# Mutations in a nanobody designed against L-2-amino-thiazoline-4-carboxylic acid hydrolase

The target is L-2-amino-thiazoline-4-carboxylic acid hydrolase from Desulfovibrionaceae.

Target sequence: MKEQPVSQLTRRCIEAELYGQLYETITEKLGKEAALEIIAENLRKTAFQAGQEFAALAQEKSLAHFATVVEIWKKGDAIEVADISIDGNTLSIEVVRCMYQESYRKMGLPEELCRMLSCSRDEPFAKGYSRKIRMERLTTLADGGNHCPFIFHWD

Starting nanobody, numbered sequentially: EVQLVESGGGLVQPGGSLRLSCAASDYNFDSLILGWYRQAPGKGREFVAAIYTDGWKLYADSVKGRFTISRDNSKNTVYLQMNSLRAEDTAVYYCAAVDVDEGGRQYWGQGTQVTVSS

All structures and effects described here come from computational prediction, and none has been measured.

## Step 1: G to F at position 103

Mutating G to F at position 103 in CDR3 is computed to be unfavorable, so the starting design remains the reference. Like the glycine, the ring only grazes the target's F54, L57 and I72. The loop may be giving up glycine's backbone freedom without gaining useful packing.

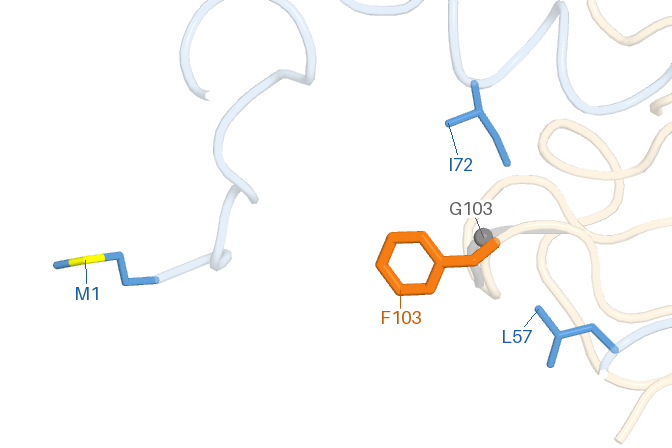
G to F at position 103 near the target's M1, L57 and I72, with the old side chain gray, the new one orange and target residues blue. Each close-up shows one of several predicted models, with close polar atoms joined by dashes; the text counts only contacts that most of the models share.

## Step 2: Y to F at position 52

Changing Y to F at position 52 in CDR2 has essentially no predicted effect and is not kept. The ring still rests on the target's E71 and I84, and now also meets A67 and T68. In this design the hydroxyl appears dispensable.

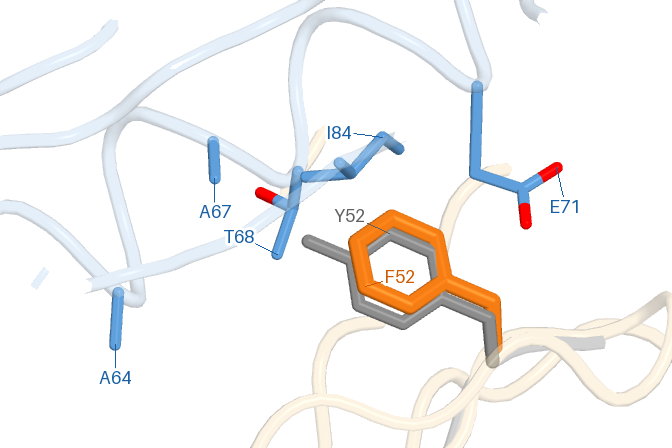
Y to F at position 52, with the target's A64, A67, T68, E71 and I84.

## Step 3: G to Y at position 104

The predicted effect of G to Y at position 104 in CDR3 is strongly negative, and the reference stands. The glycine's backbone forms a hydrogen bond with the target's H65. The tyrosine variant cannot be placed reliably on the target, so its contacts offer no explanation.

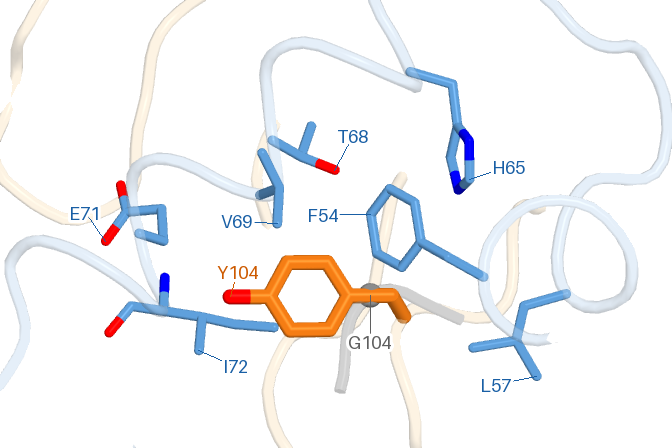
G to Y at position 104, with the target's F54, L57, H65, T68, V69, E71 and I72.

## Step 4: W to F at position 56

Replacing W with F at position 56 in CDR2 is predicted to strengthen binding, and this design becomes the reference. Tryptophan lies against D83 and I84 on a target strand, whereas phenylalanine here touches only I84. A smaller ring may fit more easily, although the contacts alone do not explain the gain.

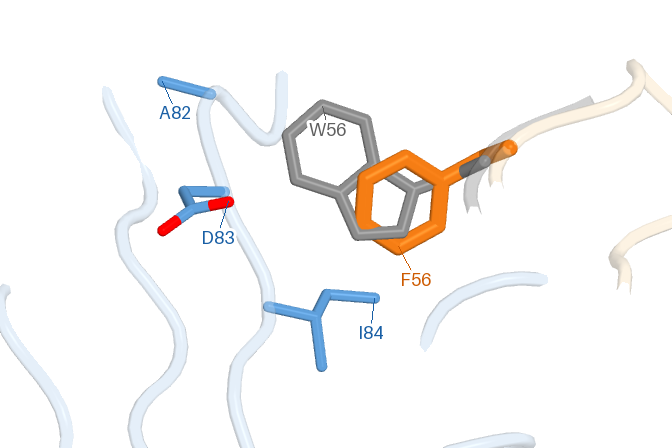
W to F at position 56, with the target's A82, D83 and I84.

## Step 5: D to W at position 54

Mutating D to W at position 54 in CDR2 is computed to be favorable and is carried forward. In the reference, the aspartate only brushes the target's K74. Tryptophan packs against E71, K74 and I84, spanning helix and strand, while the binder's Y52 gains contact with V70 and its T53 engages E71 more closely. The broad ring probably helps by covering nonpolar surface, including the aliphatic parts of the charged side chains.

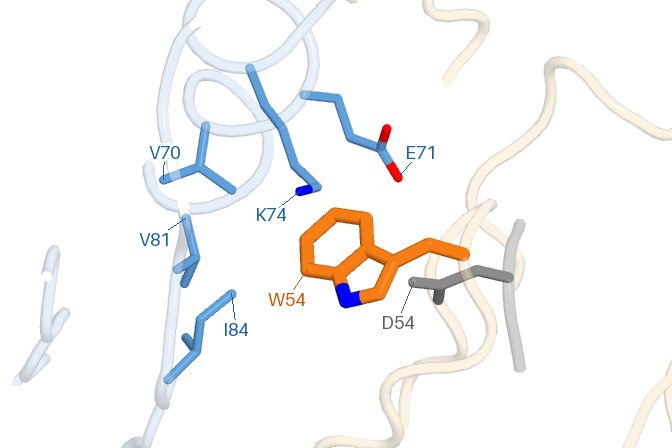
D to W at position 54, with the target's V70, E71, K74, V81 and I84.

## Step 6: Q to E at position 106

Changing Q to E at position 106 in CDR3 leaves predicted binding about the same, and the reference is retained. The similarly shaped glutamate keeps the backbone pairing with the target's L57, the packing on A58 and H65, and a hydrogen bond to the backbone of Q59. The bond from its own backbone to Q59 is lost at no evident cost.

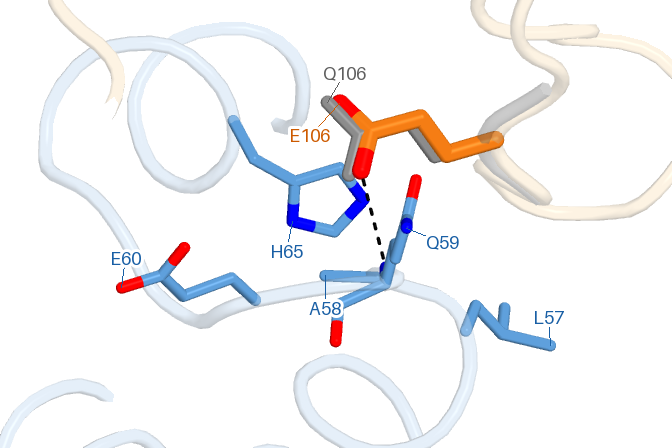
Q to E at position 106, with the target's L57, A58, Q59, E60 and H65.

## Step 7: T to R at position 53, V to T at 98 and E to F at 102

Together, T to R at position 53 in CDR2, with V to T at 98 and E to F at 102 in CDR3, are predicted to weaken binding greatly and are discarded. Arginine loses threonine's side-chain hydrogen bond to the target's E71 and forms no salt bridge in return. Position 98 still meets the target's T68, and 102 remains marginal to L57. The lost bond is a plausible cause, but no mutation is isolated.

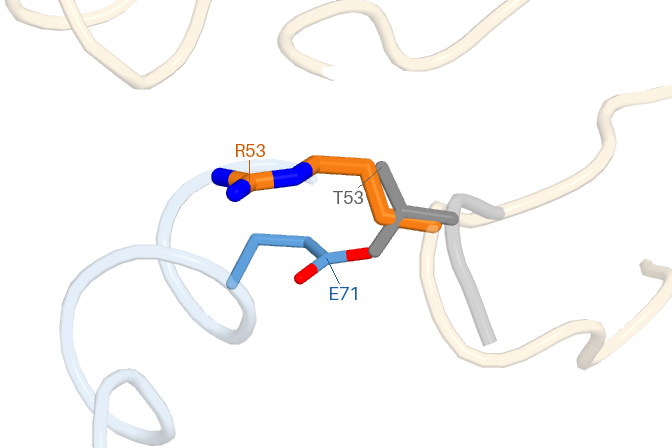
T to R at position 53, with the target's E71.

## Step 8: F to R at position 56

The predicted effect of F to R at position 56 is negative, so phenylalanine stays. In the current reference the ring packs against the target's D83 and I84, and arginine trades this for a salt bridge with D83. That ion pair, presumably exposed to water, seems worth less than covering the hydrophobic I84.

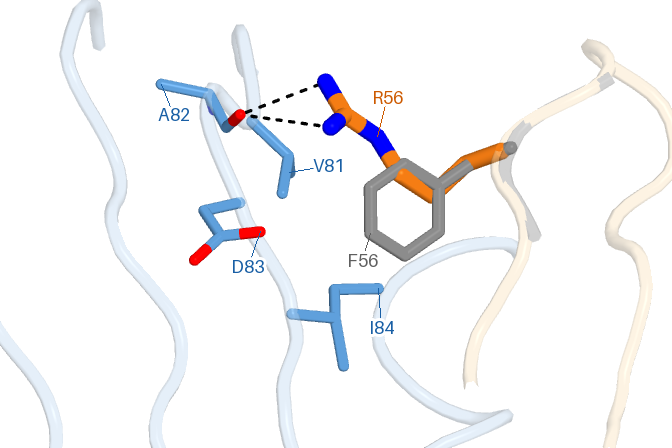
F to R at position 56, with the target's V81, A82, D83 and I84.

## Step 9: Y to W at position 52, T to R at 53 and F to Y at 56

Combining Y to W at position 52, T to R at 53 and F to Y at 56 is computed to be highly unfavorable, and none is kept. The binder's W52 meets the target's A67 in place of V70, and R53 again lacks the side-chain bond to E71. The binder's Y56 adds hydrogen bonds to D83 and the backbone of I84. Larger residues may crowd CDR2, though their individual effects cannot be separated.

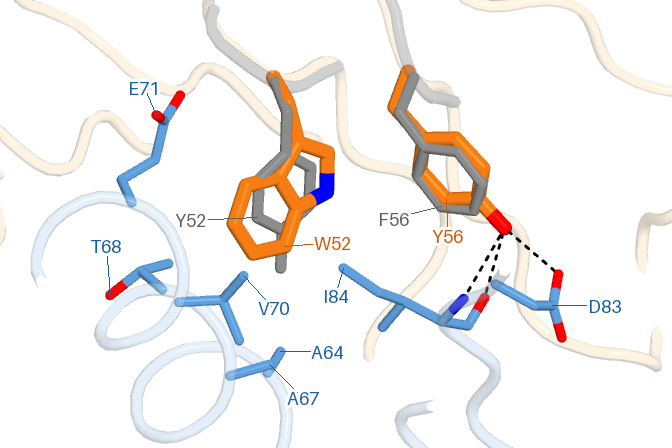
Y to W at position 52 and F to Y at 56, with the target's A64, A67, T68, V70, E71, D83 and I84.

## Step 10: I to Y at position 33

Mutating I to Y at position 33 in CDR1 is computed to be neutral, leaving the reference unchanged. Both side chains lie against T68 and E71 on the target helix, which seems to accept either shape. The binder's Y52 gains a hydrogen bond to the backbone of A67 without a clear benefit.

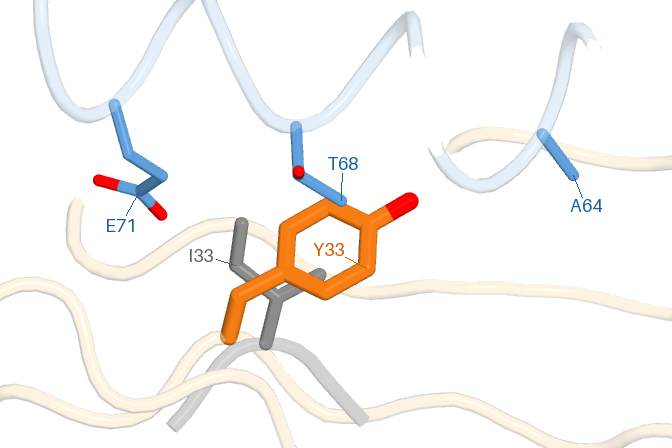
I to Y at position 33, with the target's A64, T68 and E71.

## Step 11: G to Y at position 104

On the current reference, G to Y at position 104 is predicted to weaken binding sharply and is again rejected. Tyrosine packs against the target's F54, E71 and I72 and bonds to the backbone of I72. However, the hydrogen bond to H65 disappears, and the binder's R105 and Y52 lose touch with L57 and V70, respectively. The bulky ring probably displaces the loop.

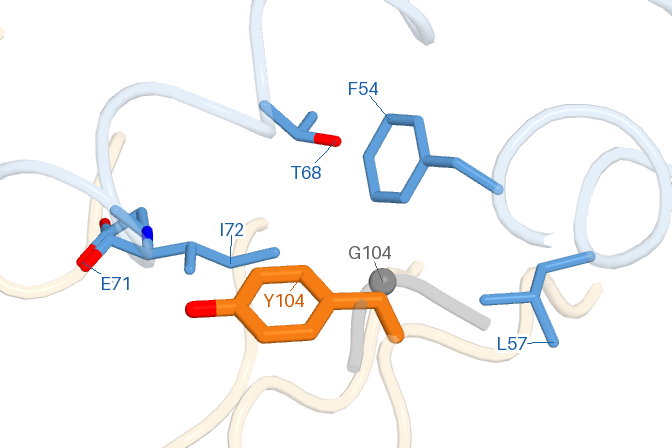
G to Y at position 104, with the target's F54, L57, T68, E71 and I72.

## Step 12: I to D at position 33, L to I at 58 and D to S at 101

For I to D at position 33, L to I at 58 in CDR2 and D to S at 101 in CDR3, the joint predicted effect is strongly negative, so the reference holds. The binder's D33 puts a negative charge beside the target's E71, its I58 no longer reaches I86, and its S101 loses the salt bridge to K75. Any of these could contribute.

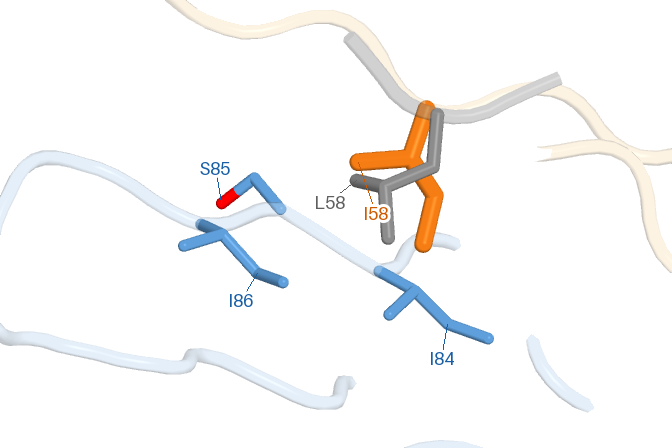
L to I at position 58, with the target's I84, S85 and I86.

## Step 13: E to G at position 102

Changing E to G at position 102 makes no appreciable difference to predicted binding and is not adopted. Either residue only skims the target's L57, which suggests that the glutamate side chain contributes little.

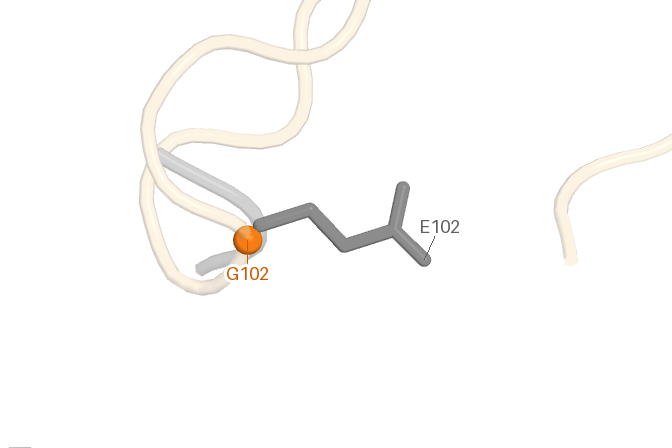
E to G at position 102, with no target residue close enough to be drawn.

## Step 14: F to Y at position 56, L to M at 58 and E to L at 102

The combination of F to Y at position 56, L to M at 58 and E to L at 102 is computed to be unfavorable and is dropped. The binder's Y56 again bonds to the target's D83 and I84, M58 preserves the packing along I84, S85 and I86, and L102 stays peripheral. The binder's Y52 loses contact with V70, but the contacts single out no mutation as the cause.

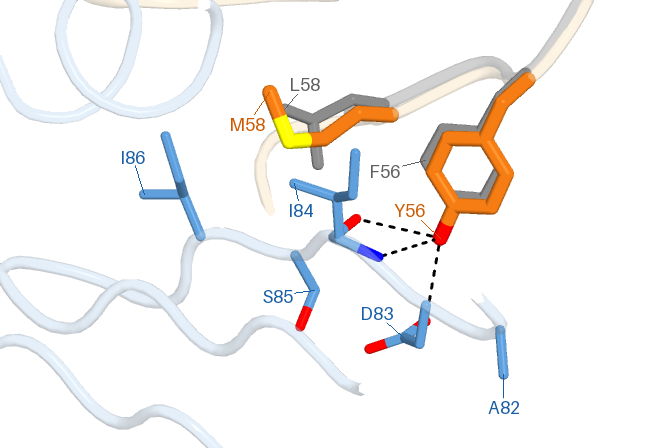
L to M at position 58 and F to Y at 56, with the target's A82, D83, I84, S85 and I86.

## Step 15: I to Y at position 33, E to G at 102 and Q to E at 106

Applied together, I to Y at position 33, E to G at 102 and Q to E at 106 are predicted to strengthen binding, giving a new reference. The binder's Y33 still packs on the target's T68 and E71. CDR3 loosens: G102 has no stable contact, E106 keeps only its bond to the backbone of Q59, and G104 and R105 release the target's H65 and L57.

Meanwhile, the binder's framework R45 gains a hydrogen bond to Q59, Y52 bonds to the backbone of A67, and W54 reaches V70. Each mutation is neutral alone, so the gain seems to arise from their combination, perhaps through a small shift in how the nanobody sits.

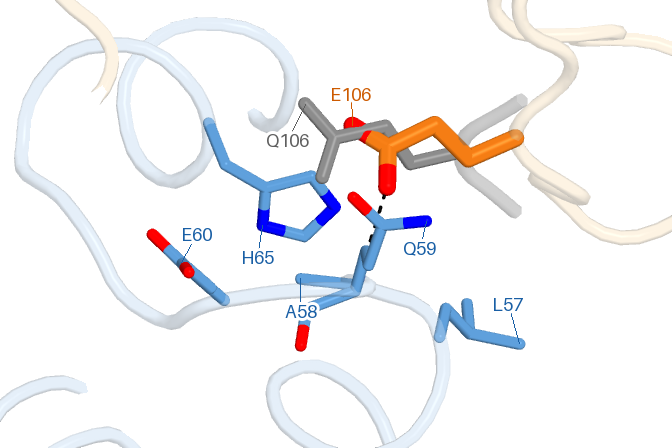
Q to E at position 106, with the target's L57, A58, Q59, E60 and H65.

## Step 16: T to Q at position 53

The predicted effect of T to Q at position 53 is negative, and threonine is retained. Glutamine keeps the backbone hydrogen bond to the target's E71 but loses the side-chain bond and packing, while the binder's V100 gains contact with I72. As arginine also loses that bond, threonine's short reach probably places its hydroxyl particularly well.

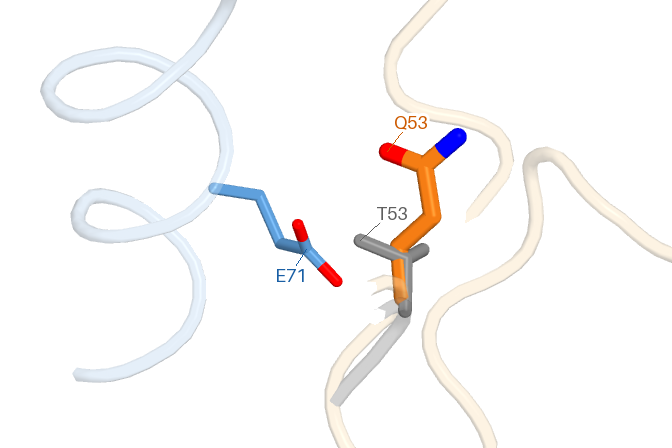
T to Q at position 53, with the target's E71.

## The final design

The best design comes from step 15 and carries Y33, W54, F56, G102 and E106. It is predicted to bind far more strongly than the starting nanobody, with a confidently modelled interface.

Final sequence: EVQLVESGGGLVQPGGSLRLSCAASDYNFDSLYLGWYRQAPGKGREFVAAIYTWGFKLYADSVKGRFTISRDNSKNTVYLQMNSLRAEDTAVYYCAAVDVDGGGREYWGQGTQVTVSS

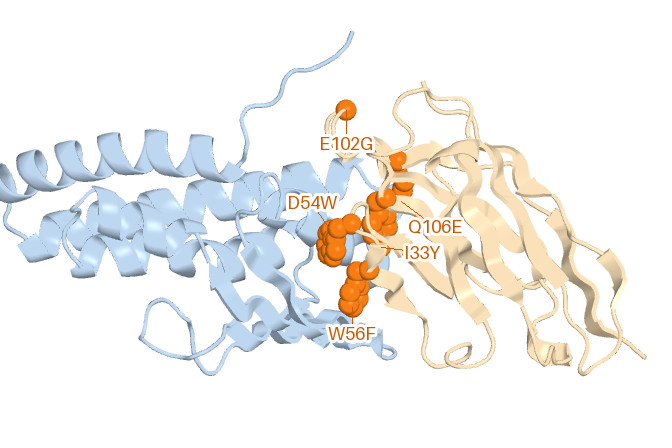
The final complex, with the target pale blue, the binder pale orange and side chains that differ from the start as orange spheres.

## What the target wants from a binder

The predictions favor a largely aromatic CDR2 covering the target's helix around E71 and its strand around I84. In the binder, this means Y or F at 52, a short hydrogen-bonding T at 53, a broad W at 54 and a compact ring, F, at 56, with L58 lying along the strand.

Around this core, the favored design places Y33 on the target's T68 and E71, framework Y37 and F47 on A64, and V100 on E71. Its D101 pairs with the target's K75, while R45 and E106 bond to Q59. Y33, G102 and E106 show a predicted benefit only as a set.

The predictions argue against aromatic replacements for the binder's G103 and G104, longer side chains at 53, and exchanging the ring at 56 for a salt bridge. An acid at 33, close to the target's E71, and loss of D101 are also suspect, although both appear only in a combined mutation. Added hydrogen bonds or contacts do not by themselves ensure stronger predicted binding.